# Designing a nanobody against a stress responsive A/B barrel protein

The starting design is a 126-residue nanobody whose CDR2 and CDR3 loops lie across helices and strands of its target, the Stress responsive A/B Barrel Domain protein from unclassified Candidatus Fermentibacteria. All structures and binding effects described here are computed, not measured.

Target (possibly one domain of the protein): MVRHVVMWKVRESGEPGAGPVNALRVKRALESLNGRIPGLKRLEVSVGRSSQPESSEIVLFSEFESMEALEGYREHPAHTAVLPIVRSVCSERRGVDYETD

Starting design, numbered sequentially: EVQLVESGGGLVQPGGSLRLSCAASGRTLSRYDVAWFRQAPGQEREFVAGIDAGLGDKLYADSVRGRFTNSRDNSKNTLYLQMNSLRAEDTAVYYCAAIPATTNYDTFKPEKFDYWGQGTLVTVSS

Backbone model:
């Protein structure tokens, strides 16, 4: 199994309440990939409060059958079509991939 | 110091295909955000496709999504752009570009990139 975990920082907005709404758009877009990506076992997105004082963060937890399945996800048309939404809502990202027994 | 050299451009008919290569030297591209840009005569450089080093995500401009595929081969330190279903509006000089990756998402604009190739001409004409 390969786990792909990503954290994004939501862009700061001058409009009150825009951050949580935009974060939910990202959650819905990414979770729509479940059942559509070969070798994707699960993908869940949560919106949480950062330990940093200023913003919301979005966390993706996903699990793939293999590293090959994860590479296929990166290339998959359904995934690449979602990325503009994510990049419009988020200003930063960090990710880690790791294997599990 | 990164040096980038594009190749694979040429004359092709509408509906045809080309594969561009960008060979890098000096440093490995695996820790760089990399992208293809293009410039038609009288136009500004525009983003075509990219690879986000932080997540490995592959990015495409709307005008090429589904027709172009970008990839990299870390063992050869080379970035590729497979261009299918070519159209006259794809005619341009294509540039490979690179910048050291950060956590910042706002890097895929021409003014952000530090390293550029000389470009390779793609002409789509009947």
């Amino acid at each position: 199994m390969v786990r792909h975990v990503v954290m994004w920082k939501v862009r700061e907005s001058g409009e009150p309440g825009a951050g949580p709404v935009n974060a939910l758009r990202v959650k819905r877009a990414l979770e729509s990939l479940n059942g559509r990506i070969p070798g994707l076992k699960r993908l869940e997105v949560s919106v949480g409060r950062s330990s940093q004082p200023e913003s919301s963060e979005i966390v993706l937890f996903s699990e793939f059958e293999s590293m090959e399945a994860l590479e296929g996800y990166r290339e998959h048309p359904a995934h690449t079509a979602v990325l503009p939404i994510v990049r419009s809502v988020c200003s930063e990202r960090r990710g880690v991939d790791y294997e599990t027994d | 110091e990164v040096q980038l050299v594009e190749s694979g451009g040429g004359l092709v008919q509408p509906g045809g295909s080309l594969r561009l290569s960008c060979a890098a030297s000096g440093r490995t591209l695996s820790r760089y955000d990399v992208a293809w840009f293009r410039q038609a005569p009288g136009q500004e450089r525009e983003f075509v496709a990219g690879i986000d080093a932080g997540l490995g995500d592959k990015l495409y401009a709307d005008s090429v999504r589904g027709r172009f595929t970008n990839s990299r081969d870390n063992s050869k330190n080379t970035l590729y752009l497979q261009m299918n279903s070519l159209r006259a509006e794809d005619t341009a000089v294509y540039y490979c570009a690179a910048i050291p990756a950060t956590t910042n998402y706002d890097t895929f604009k021409p003014e952000k990139f530090d390293y550029w190739g000389q470009g390779t001409l793609v002409t789509v004409s009947s």

The binder's Asp33 (CDR1) forms a salt bridge with target Arg93, and its Asp52 (CDR2) with target Arg87 and Arg93. CDR2 also covers target helix residues, while CDR3 hydrogen-bonds along the strand carrying Arg93. All substitutions are in the binder.

## 1. Lys58Arg and Leu59Ile

Lys58Arg with Leu59Ile is predicted to destabilize the starting complex greatly. In CDR2, Lys58 forms a salt bridge with target Glu75, and Leu59 rests against target Leu83 and Arg87. Charge and hydrophobicity are preserved, so shape may matter, but the variant cannot be placed reliably.

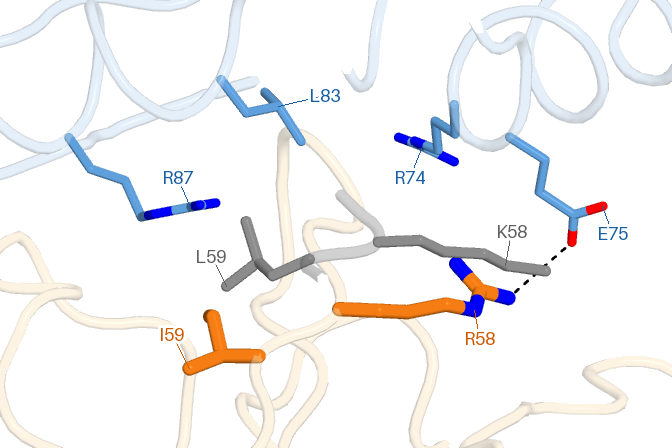
Lys58Arg and Leu59Ile, with old side chains gray, new ones orange, and target Arg74, Glu75, Leu83 and Arg87 blue. Only one of the repeated predictions is pictured each time, with dashes for its possible hydrogen bonds; a bond that most other predictions lack is treated as absent in the text.

## 2. Phe108Leu

Phe108Leu comes out far behind the starting design in the prediction. The CDR3 phenylalanine lies against target Arg87, and an aromatic face may suit arginine better than leucine does. The variant's own contacts are uncertain.

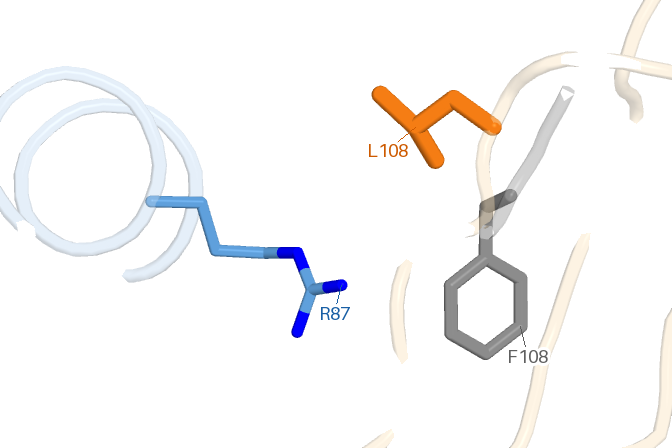
Phe108Leu overlaid on the earlier pose, beside target Arg87.

## 3. Ala53Gly and Lys58Leu

Ala53Gly with Lys58Leu is predicted to be beneficial, and both CDR2 substitutions carry forward. Position 53 makes no steady target contact before or after. Leu58 loses the salt bridge to target Glu75 but still lies against it, so that charge pair appears dispensable. Neither substitution can be credited alone.

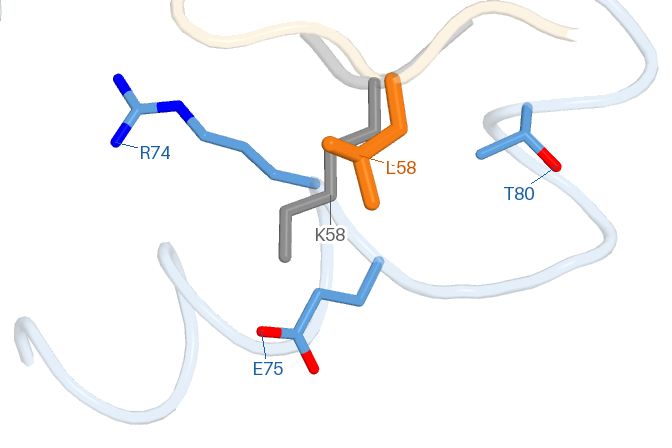
Lys58Leu with target Arg74, Glu75 and Thr80.

## 4. Asn104Asp and Tyr105Trp

Combining Asn104Asp and Tyr105Trp greatly underperforms design 3 in silico. In CDR3, the Asn104 backbone hydrogen-bonds to target Arg93, while Tyr105 hydrogen-bonds to target Trp8 and nestles among Arg87, Cys90, Ser91 and Arg93. Tryptophan may be too bulky here, though no dependable pose confirms this.

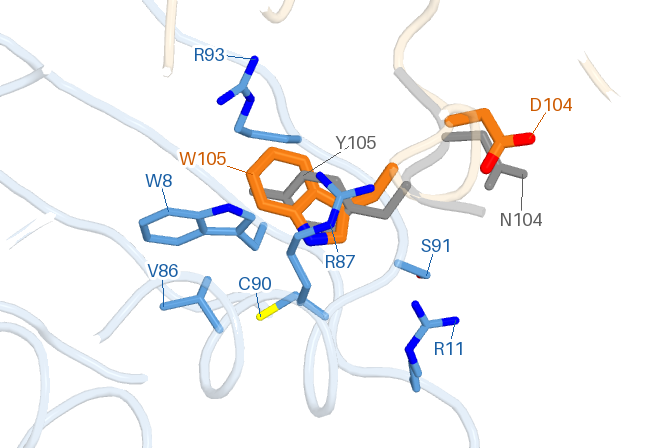
Asn104Asp and Tyr105Trp with target Trp8, Arg87, Ser91 and Arg93.

## 5. Asp52Thr and Thr102Gly

With Asp52Thr and Thr102Gly, the nanobody is much less likely to bind than design 3, by the model. Threonine removes the charge that pairs Asp52 with target Arg87 and Arg93. Glycine may loosen CDR3 where the Thr102 backbone bonds to Arg93. The new arrangement is unresolved.

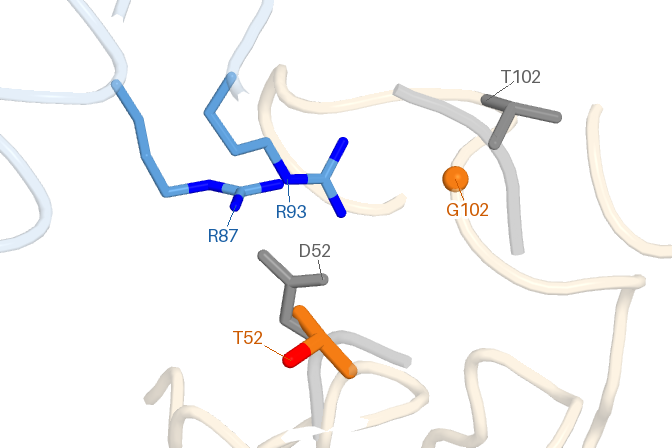
Asp52Thr and Thr102Gly overlaid on the earlier pose, with target Arg87 and Arg93.

## 6. Thr103Gly

Thr103Gly is predicted to be strongly deleterious to design 3. Glycine keeps the backbone-to-backbone hydrogen bond with target Arg93 but loses a second bond to it and the packing against Arg94. Binder Thr102 and Asn104 also lose their bonds to Arg93, and Asp52 its salt bridge to target Arg87. Binder Leu55 and Tyr105 gain contacts with target Gly95 and Val86, respectively, but these apparently cannot offset a looser CDR3.

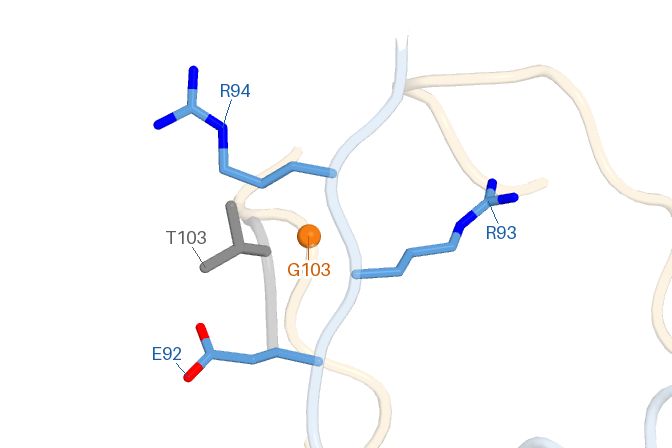
Thr103Gly with target Glu92, Arg93 and Arg94.

## 7. Asp33Val and Leu55Ile

Asp33Val with Leu55Ile falls far behind design 3 in the prediction. There, Asp33 only grazes target Arg93, while Leu55 in CDR2 touches target Val6 and Arg93 and bonds through its backbone to Arg74. Lost charge or altered branching could be responsible, but the variant's placement is unreliable.

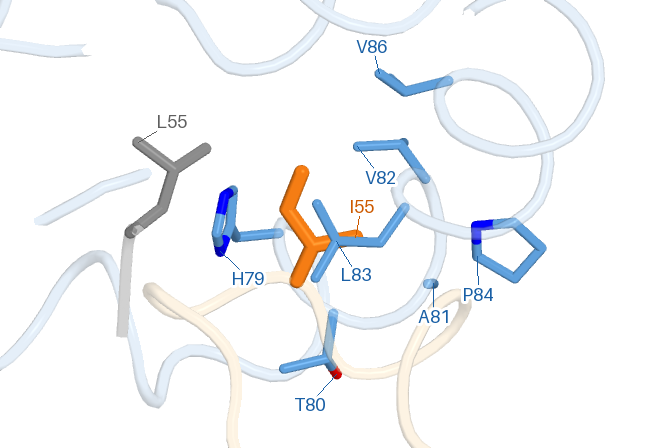
Leu55Ile overlaid on the earlier pose, with target His79, Thr80, Leu83 and Val86.

## 8. Leu58Glu and Thr103His

Together, Leu58Glu and Thr103His are predicted to destabilize the design 3 complex severely. Glutamate could repel target Glu75, which Leu58 touches, and histidine may fit poorly where Thr103 meets target Arg93 and Arg94. No trustworthy structure distinguishes these possibilities.

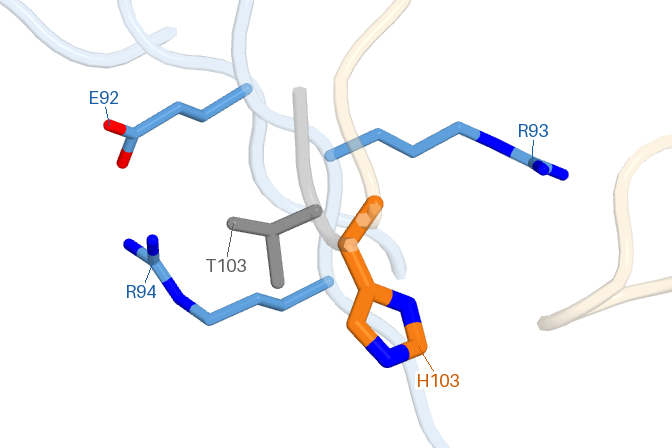
Thr103His with target Glu92, Arg93 and Arg94.

## 9. Tyr105Leu and Phe108Val

In silico, Tyr105Leu with Phe108Val underperforms design 3 by a wide margin. CDR3 loses two aromatic rings that contact target Arg87, along with the hydroxyl able to bond to target Trp8. The smaller replacements probably leave gaps, although their contacts are undetermined.

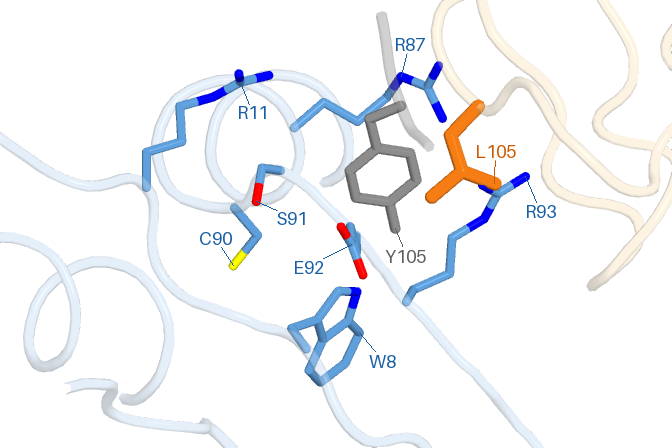
Tyr105Leu overlaid on the earlier pose, with target Trp8, Arg87, Cys90 and Arg93.

## 10. Ala101Ser

Adding Ala101Ser to design 3 is predicted to stabilize the complex, giving the best design so far. This CDR3 alanine has no steady target contact, whereas serine hydrogen-bonds to target Arg93. The gain plausibly comes from adding a polar partner with little extra bulk.

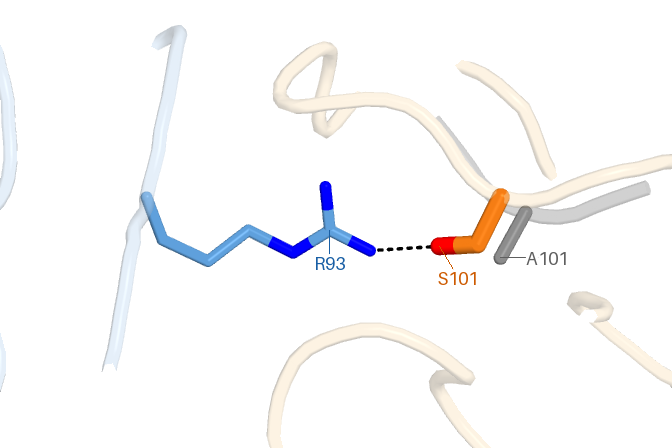
Ala101Ser beside target Arg93.

## 11. Asp33Asn

Asp33Asn makes design 10 far less likely to bind, by the model. In that design, Asp33 forms a salt bridge with target Arg93. Asparagine is similar in size but neutral, suggesting that charge matters, although the variant yields no clear binding geometry.

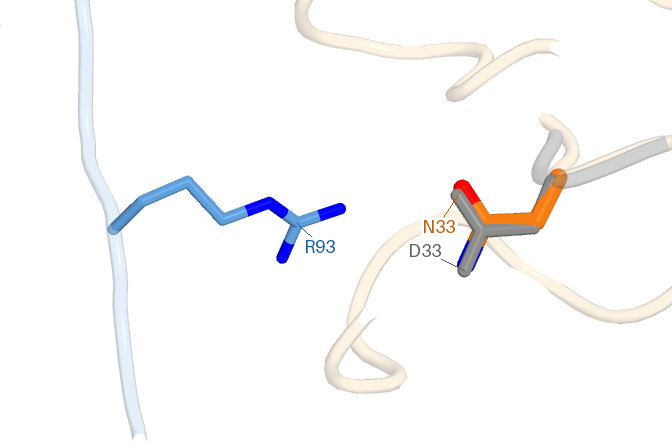
Asp33Asn overlaid on the earlier pose, beside target Arg93.

## 12. Leu58Trp and Asn104Gln

Leu58Trp with Asn104Gln is predicted to be highly deleterious to design 10. There, Leu58 rests against target Arg74 and Glu75, and the Asn104 backbone bonds to target Arg93. Both replacements are larger and might crowd the interface, but their positions are uncertain.

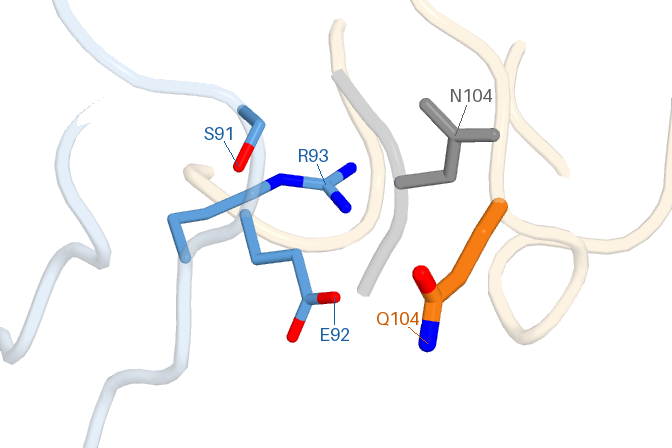
Asn104Gln overlaid on the earlier pose, with target Ser91, Glu92 and Arg93.

## 13. Leu58His and Phe113Met

Leu58His with Phe113Met outperforms design 10 in silico and becomes the best design so far. His58 stays against target Glu75 and forms a backbone-to-backbone hydrogen bond with Arg74. Position 113 in CDR3 has no steady target contact either way.

Binder Asp57 gains packing with target His79, and Tyr105 with target Glu92, while binder Ser101 and Thr103 each lose a hydrogen bond to Arg93. The loops may settle differently, but neither substitution's share is isolated.

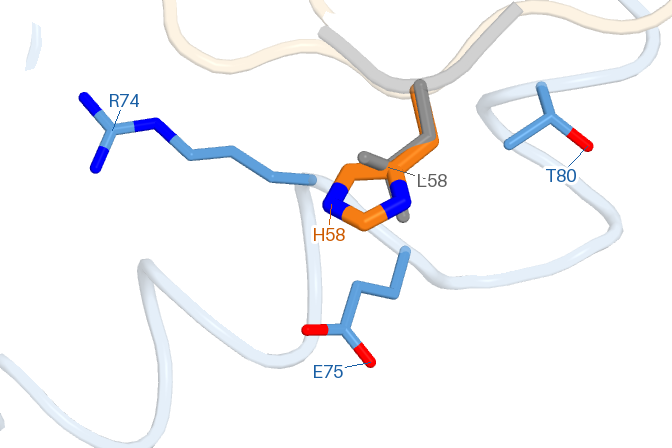
Leu58His with target Arg74, Glu75 and Thr80.

## 14. Tyr105Gln and Thr107Glu

The prediction puts Tyr105Gln with Thr107Glu far behind design 13. In CDR3, Thr107 has no steady target contact, whereas Tyr105 packs extensively around target Trp8, Val86 and Arg87. Losing the ring is the likelier cause, though no reliable pose emerges.

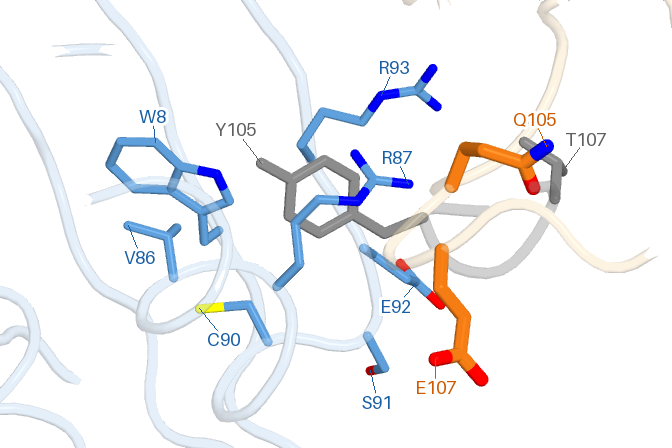
Tyr105Gln and Thr107Glu overlaid on the earlier pose, with target Trp8, Val86, Arg87 and Arg93.

## 15. Asp33Tyr and Asp57Pro

Asp33Tyr with Asp57Pro is predicted to destabilize the design 13 complex greatly. Tyrosine cannot keep the salt bridge to target Arg93, and proline may distort CDR2 where Asp57 meets target His79 and Leu83. The resulting contacts cannot be assigned.

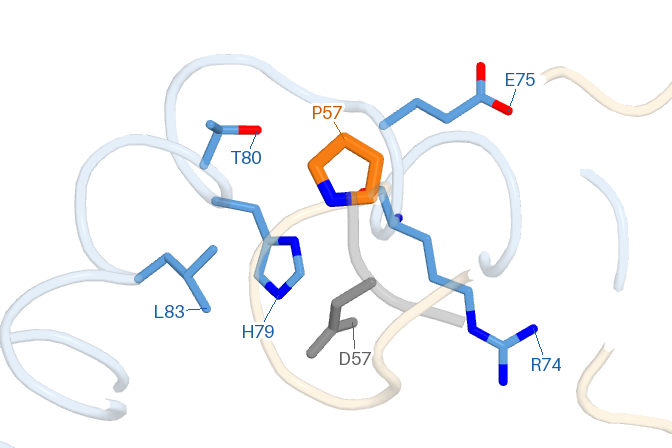
Asp57Pro with target Arg74, Glu75, His79, Thr80 and Leu83.

## 16. Asp33Glu and Asn104Asp

Asp33Glu with Asn104Asp is predicted to be neutral relative to design 13 and is not carried forward. Glu33 keeps the salt bridge to target Arg93, and Asp104 keeps the backbone hydrogen bond to it. This tolerance points to Tyr105Trp as the problem in design 4, although the backgrounds differ.

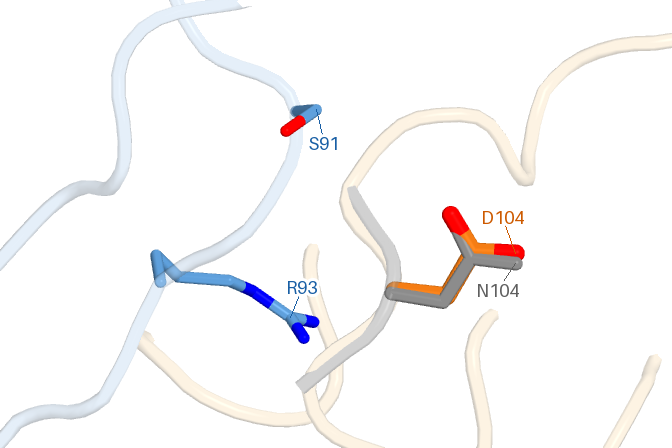
Asn104Asp with target Ser91 and Arg93.

## The final design

Design 13 is the overall best and comes out far ahead of the start in the prediction. It carries Ala53Gly, Lys58His, Ala101Ser and Phe113Met, and its interface is modelled with confidence.

Final sequence: EVQLVESGGGLVQPGGSLRLSCAASGRTLSRYDVAWFRQAPGQEREFVAGIDGGLGDHLYADSVRGRFTNSRDNSKNTLYLQMNSLRAEDTAVYYCAAIPSTTNYDTFKPEKMDYWGQGTLVTVSS

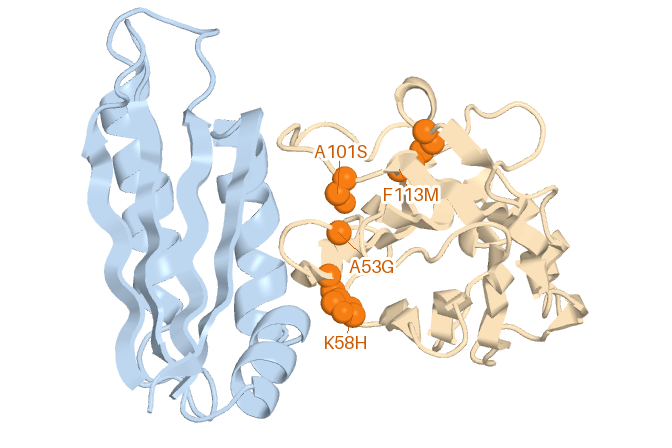
The final complex, with the target pale blue, the binder pale orange and side chains that differ from the start as orange spheres.

## What this target wants from a binder

The predictions favor acidic partners for target Arg87 and Arg93: aspartate at binder position 52, and aspartate or glutamate at 33. In CDR3, they favor Thr103 along the target strand, Tyr105 beside target Trp8, and Phe108 against target Arg87. A small polar serine is favored at binder position 101, although its hydrogen bond does not persist in the final design.

Binder position 58 accommodates leucine or histidine beside target Glu75, with evidence only from paired substitutions. The same caution applies to keeping binder Leu55, Asp57 and Leu59 for packing.

The clearest changes to avoid, by the model, are neutralizing Asp33, putting glycine at 103 and trading Phe108 for leucine. Every pair that replaces Tyr105 is also predicted to weaken binding sharply.